Scientist: The target is alkylmercury lyase, with this sequence: MDTSAQKLADRLTAALGGGENVTGQPWLWRPLLQLLATGRPVTTGQLATATSHTEDDVRHALAAMPDTEYDETGRIIGSGLTQRPTPHRFEVDGKQLYTWCALDTLVFPAVLGRTAHVESPCHATGTPIRLTAAPDGVTGLTPADAVVSIVTPDDLTSVRSAFCNHVHFFANPAAAQDWLTDHPGMTVLPVADAYQLGRPLTQNLLDGTTPESCC

The starting binder is this minibinder: SRTEELIRLMSDFQKRYIINSFYAYMFIFIFFARKLSEGYSDETIEKAMEIFAKKNGLKPRKR

A model of the two together, with the target as the first chain:
């Protein structure tokens, strides 16, 4: 008698295209982010060396990551963390980088094990929002009432573009009111809450929780 | 709140099954946040997560 639960599971399966998209490429993605954080384009050879995999393994894994950004010569320049300018400035180790969305700036410091200095304009007003994000928290948030939009998608077939395009910083909840009116089912969270939302997800997705130490 | 409840449900789900794609995890979170707002119960959502995991061959963490 779990017909509702079965139907939800079937709809989610159809929307995600199966289990491969869910399991991801953890052996590749974190090393890729680390290399991208140097500020230089990344080759498949560098990834193969960094991960102790073949270039063919790397190419197959990248094929499962369709939003990956490349330069003219086929080197990787972006995968969540990007060397291509966006509104979301993400400075780490003195390198000016960018992210695809506002939430990335709060999540990636733990993934990288680094502190990042973040600046992104309020999506409604252009007011600069600044913060320092680290594996252990967020500090220096200005304006103090800044919020992040969280999207509730209707059409799940193009999840990456649809998600990132709707995840923005706003200077305060009032600045987000027109956005919320235009996007029913969307909400905003204070930056601190958005940071906490990502911590269990990031820790579980990237380090495998308890026995994550790599061999 | 409903957001806090879903965070708990998703955290419990990740303790049982491996999900290593950040954006896929966020997609699942948002999918079920919408279903909570549509009136689905926590119990139905938890069952759906379990059915989804088994149907798609997600690797268990703790059994």

Colleague: All the structures are computed, so every effect on binding is a prediction rather than a measurement.

Scientist: Does Y23->N + R34->K + Y40->I in the binder improve recognition of the target?

Colleague: No, predicted recognition is unaffected, so we keep the starting sequence. In the binder's second helix, Y23 lies against target W100, F163 and C164 and hydrogen-bonds to D104, whereas asparagine meets only V159. K34 retains the salt bridge to target D154, and loop residue I40 mostly withdraws from target L8. The contacts don't explain why these losses cost so little.

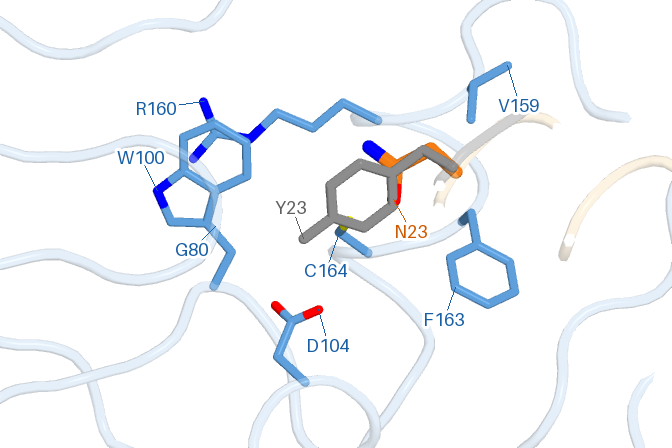
Y23->N near target W100, D104, V159 and F163, with the old side chain gray, the new one orange and target residues blue. Only one of the repeated predictions is pictured each time, with dashes for its possible hydrogen bonds; the description keeps to bonds found in a majority of the models.

Scientist: What's your best estimate: does I18->E strengthen, weaken or preserve binding?

Colleague: Strengthens, by this estimate, and it becomes the parent sequence. In the loop before the second helix, I18 has no stable target contact, and glutamate only grazes target V22 and T23. Binder A24 also gains contact with V22. A charged side chain may suit this apparently exposed spot better than a greasy one.

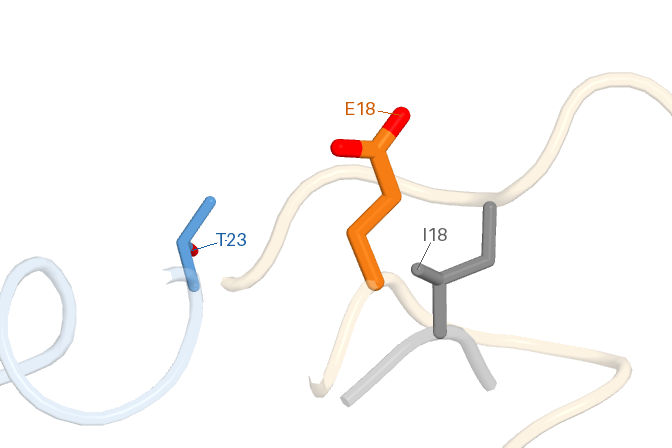
I18->E beside target T23.

Scientist: Is I7->L an upgrade?

Colleague: No, more of a predicted sidegrade, and the parent sequence stands. From the first helix, isoleucine touches target Q196 and P200. Leucine keeps only P200, which seems to be enough.

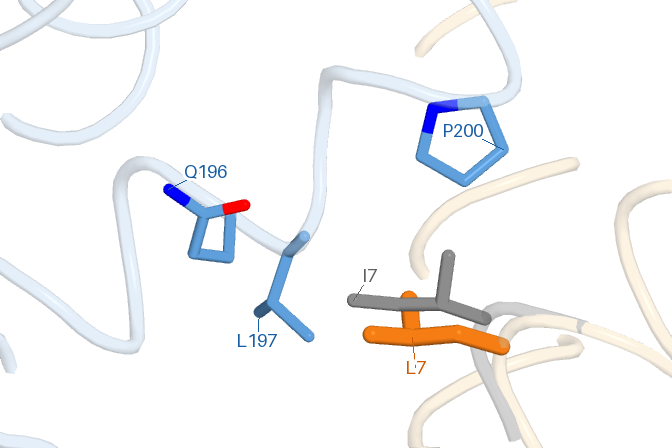
I7->L with target Q196, L197 and P200.

Scientist: Is it true that S21->M + F22->M + Y23->F would leave binding unaffected?

Colleague: No, predicted binding drops, so we discard them. Where the loop enters the second helix, M21 keeps the backbone bond to target V22 but loses serine's hydrogen bond to target N21. M22 trades target W29 and F108 for L103 and D104, and F23 lacks the hydroxyl that bonded to D104. Any of these could contribute.

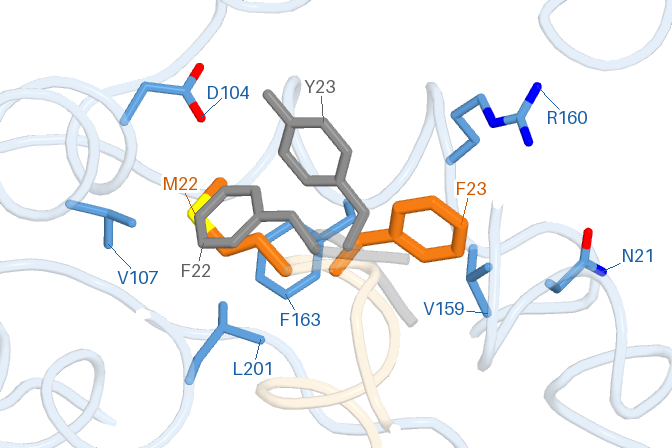
Y23->F and F22->M among target N21, D104, V107, F163 and L201.

Scientist: Good or bad for binding: I19->V?

Colleague: Good, in the model, and it joins E18 in the parent sequence. Both side chains rest against target V22, and binder K47 loses contact with target D2, so the contacts offer no clear reason. Perhaps the smaller valine fits the loop more comfortably.

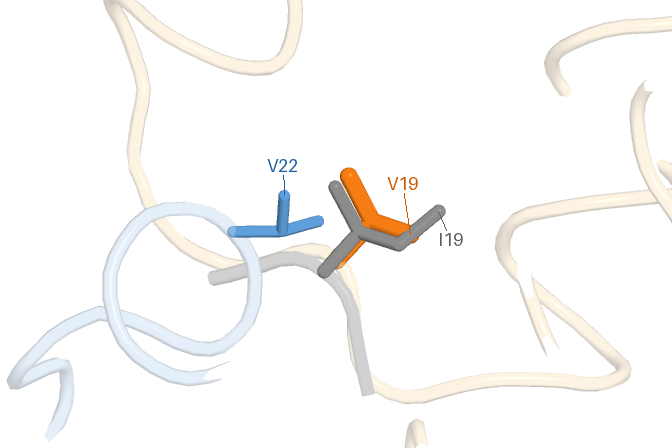
I19->V against target V22.

Scientist: Does Q14->K confer better recognition?

Colleague: No, predicted recognition worsens, and Q14 stays. From the first helix, glutamine hydrogen-bonds to target N204 and the backbone of L201. Lysine lies along P200, L201 and N204 without those bonds, and binder Y25 loses its bond to target L197's backbone. A long, positive side chain may sit poorly against these uncharged residues.

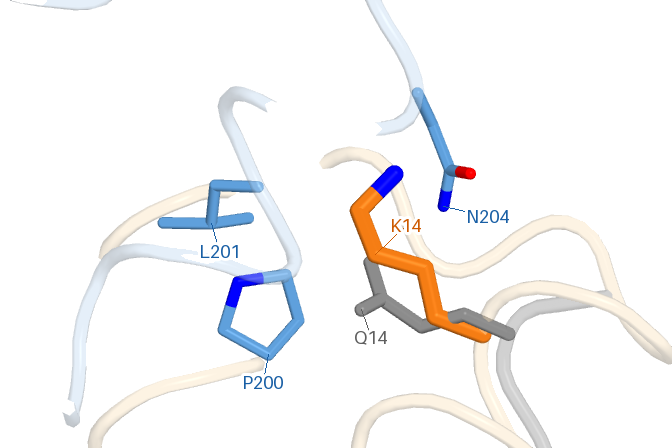
Q14->K beside target P200, L201 and N204.

Scientist: By your estimate, does V19->L strengthen, weaken or preserve binding?

Colleague: Weakens it greatly, by this estimate, so valine remains. Leucine still meets target V22, but binder S21 and A24 lose their packing there, and N20 loses a hydrogen bond to target T23's backbone. Valine and isoleucine branch next to the backbone, while leucine branches farther out, which may unsettle the loop.

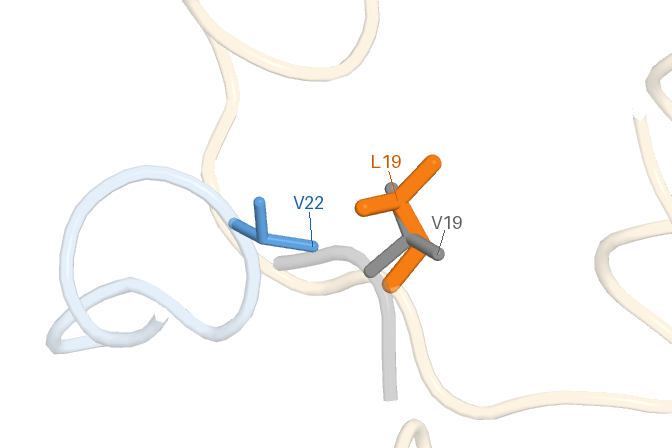
V19->L next to target V22.

Scientist: Is I7->V + K15->L + R61->T an upgrade?

Colleague: No, a large predicted downgrade, and we keep none of it. The shorter V7 loses target Q196 and scarcely reaches P200. L15, also in the first helix, gives up a faint contact with target N204, and tail position 61 makes no lasting contact either way. Binder N20 also loses its backbone pairing with target T23. The blame can't be assigned to one mutation.

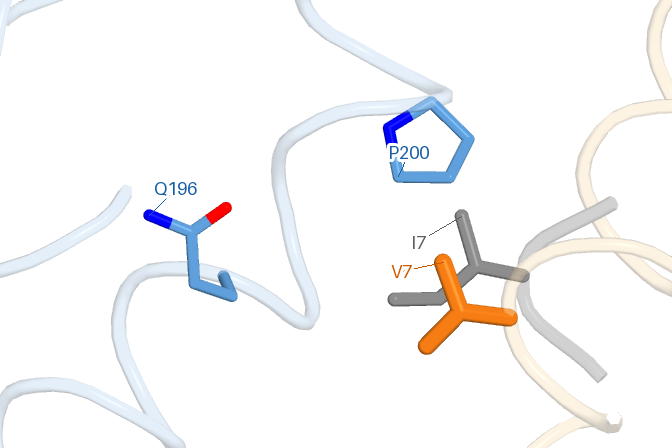
I7->V near target Q196 and P200.

Scientist: Would Q14->A + F22->I + A24->G leave binding unaffected?

Colleague: Yes, essentially unaffected in the prediction, so the parent sequence holds. A14 bonds to target N204 through its backbone. I22 keeps target W29, V107 and L201 but loses F108, while G24 gives up target V22. New contacts, including binder I28 with V22, may offset the losses.

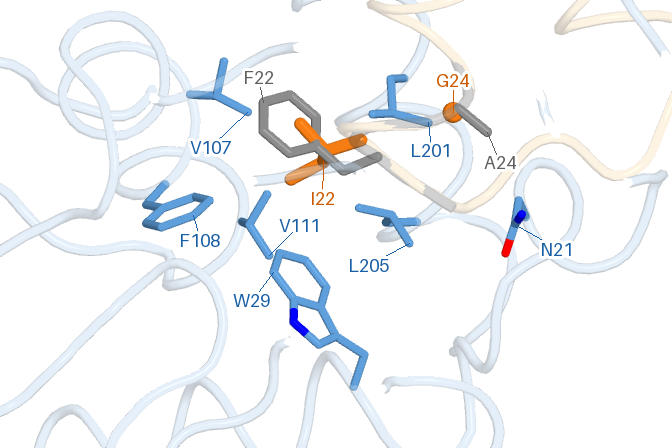
F22->I and A24->G with target N21, W29, V107, F108 and L201.

Scientist: Good or bad for binding: F31->A?

Colleague: Very bad, as modeled, so F31 stays. Its ring projects from the second helix against target L8, R11, L12 and T152, while alanine only brushes the last two. Binder N20 also loses its backbone bonds to target V22 and T23. Removing the ring probably leaves a hollow and loosens the wider interface.

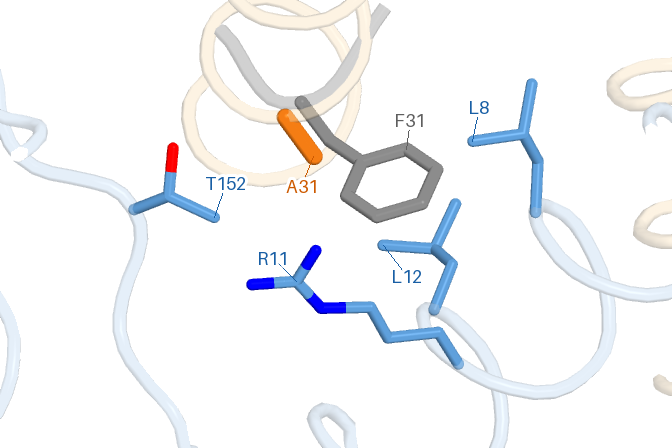
F31->A among target L8, R11, L12 and T152.

Scientist: Does Y40->Q improve recognition?

Colleague: No, predicted recognition is unchanged, and we keep tyrosine. Glutamine reaches target L8 just as tyrosine does, so this loop position doesn't appear to need an aromatic ring.

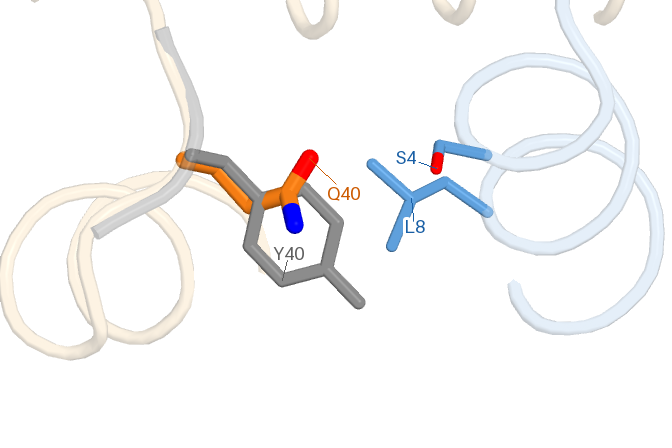
Y40->Q near target S4 and L8.

Scientist: What's your estimate for K62->I: stronger, weaker or preserved binding?

Colleague: Preserved, by this estimate, leaving the parent sequence as it is. Neither side chain holds a contact with the target, which probably explains why this tail position tolerates losing its charge.

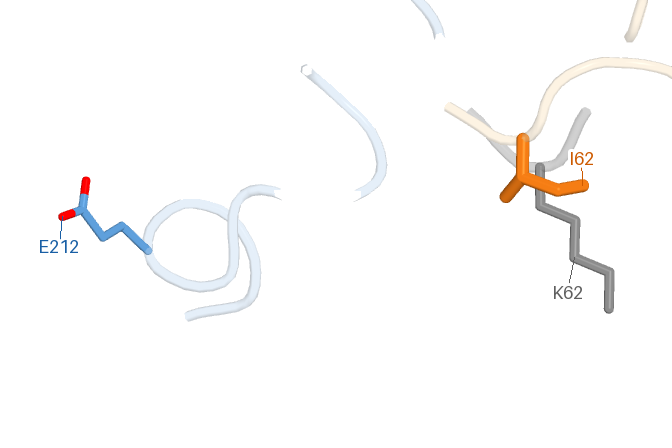
K62->I with target E212.

Scientist: Is Q14->A on its own an upgrade?

Colleague: No, a predicted sidegrade, and it isn't adopted. Alanine gives up glutamine's side-chain bonds and packing at target L201 and N204, leaving a backbone bond to N204. Those interactions look dispensable, so lysine's problem is more likely its added length or charge.

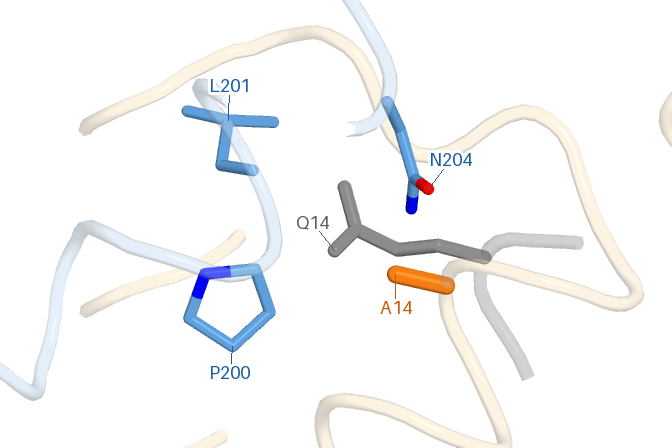
Q14->A beside target P200, L201 and N204.

Scientist: Is it true that E18->V + A48->T + I51->V would make no difference to binding?

Colleague: No, binding is predicted to drop, so we set them aside. V18 gains contact with target T23, but binder N20 loses a hydrogen bond there. In the third helix, T48 adds target A9, V51 loses target A5, and binder T44 comes away from S4 and A5. That helix may sit less snugly, or undoing the favorable glutamate may be responsible.

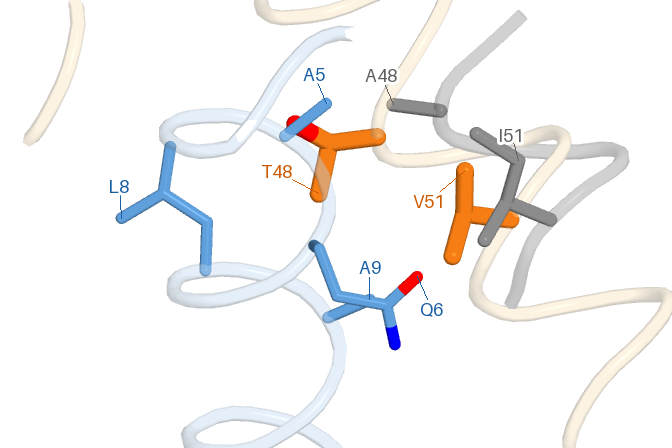
I51->V and A48->T against target A5, Q6, L8 and A9.

Scientist: Good or bad for binding: E18->H + A24->M + R61->K?

Colleague: Very bad, by the prediction, and none carries forward. H18 has no lasting contact, M24 meets target V22 as alanine does, and K61 gains a hydrogen bond to target N204. However, binder V19 loses its contact with V22, and N20 its backbone bond there. Methionine may crowd the loop, though glutamate's removal could also matter.

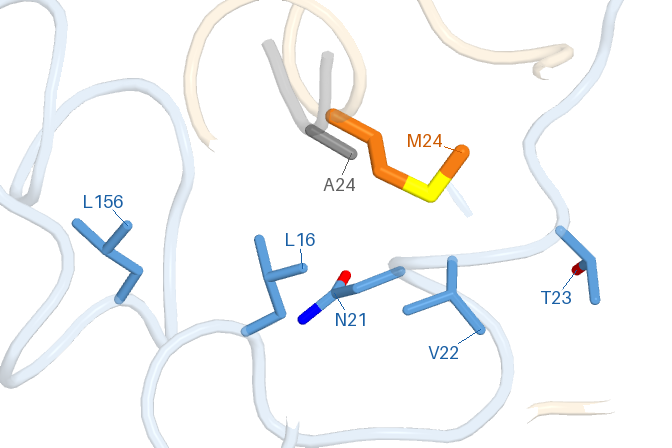
A24->M amid target L16, N21, V22 and T23.

Scientist: Does N20->S + Y23->R + F27->L confer improved recognition?

Colleague: No, predicted recognition worsens, so the parent sequence is retained. S20 loses target L205 and the backbone pairing with T23. R23 forms a salt bridge with target D104 but gives up tyrosine's packing. In the second helix, L27 loses target L12, A15 and P153 while gaining F163. The salt bridge apparently can't make up for the combined losses.

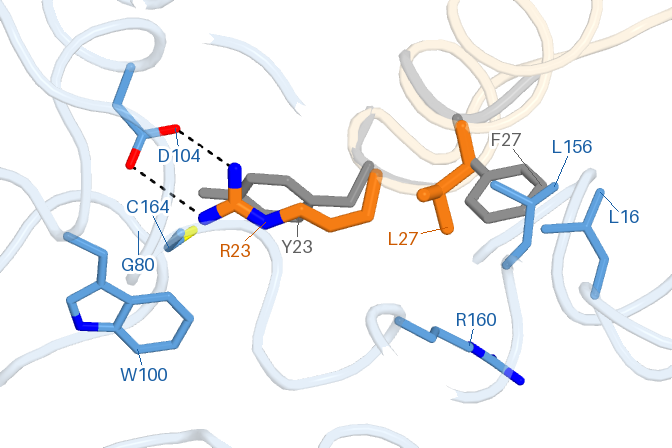
Y23->R and F27->L with target L16, W100, D104 and L156.

Scientist: Could you estimate whether Q14->R strengthens, weakens or preserves binding?

Colleague: Weakens, by this estimate, and glutamine stays. Arginine lies against target P200, L201 and N204, replacing glutamine's hydrogen bonds with one to P200's backbone. Since lysine also does worse while alanine is tolerated, long, positive side chains seem unwelcome here.

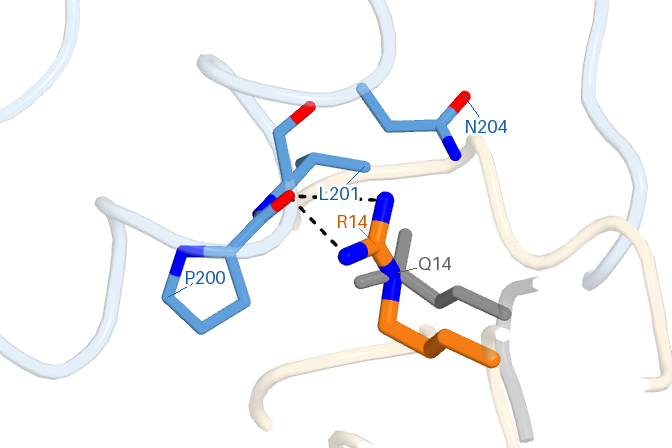
Q14->R alongside target P200, L201 and N204.

Scientist: Is F22->I + A33->L + K62->P an upgrade?

Colleague: Yes, a predicted upgrade, and all three are kept. I22 holds target W29, F108 and L201, while binder M26 picks up the V107 contact it loses. In the second helix, L33 reaches target L189, which alanine doesn't. P62 stays clear of the target. The added hydrophobic contact is a plausible cause, but no variant isolates it.

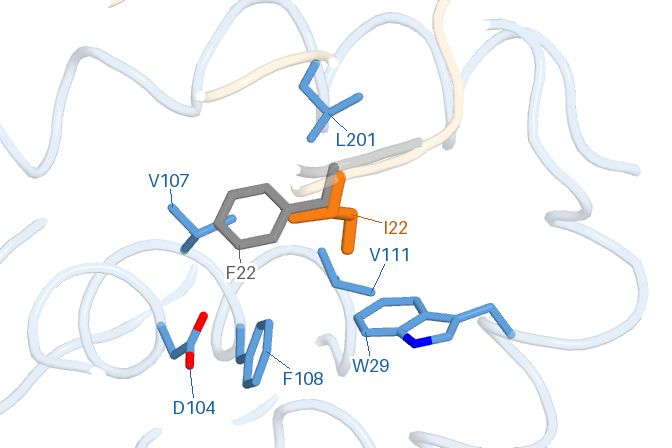
F22->I among target W29, V107, F108 and L201.

Scientist: Which design is best overall?

Colleague: That one, carrying I18->E + I19->V + F22->I + A33->L + K62->P. Its modeled interface is confident, and it is predicted to bind far better than the start: SRTEELIRLMSDFQKRYEVNSIYAYMFIFIFFLRKLSEGYSDETIEKAMEIFAKKNGLKPRPR

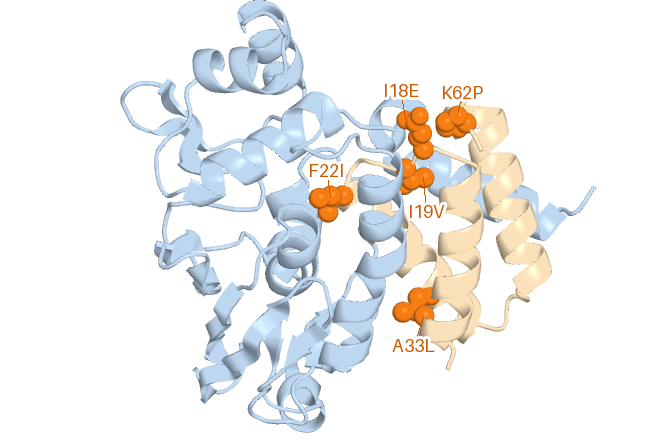
The final complex, with the target pale blue, the binder pale orange and side chains that differ from the start as orange spheres.

Scientist: So what does this target want from a binder?

Colleague: The predictions favor a hydrophobic central helix. Binder F27 and F31 supply large rings against the target helix bearing L12, and F31 has the clearest individual support. I22, M26, I30 and L33 cover the nonpolar surface around target W29, F163 and L189. Y23 adds packing and a hydrogen bond to target D104, although one combination tolerates its loss. From the third helix, A48, I51 and F52 lie along target A5 to L16.

They also favor a loop that lets binder N20 and S21 pair with the target backbone at V22 and T23, with glutamate at binder position 18 and compact valine at 19. Position 7 takes isoleucine or leucine, while 40 and 62 are permissive.

The predictions argue against leucine at 19, alanine at 31, and lysine or arginine at 14. An extra contact is no guarantee either, since several designs gain one and still fare worse, often while losing the loop's hydrogen bonds to the target.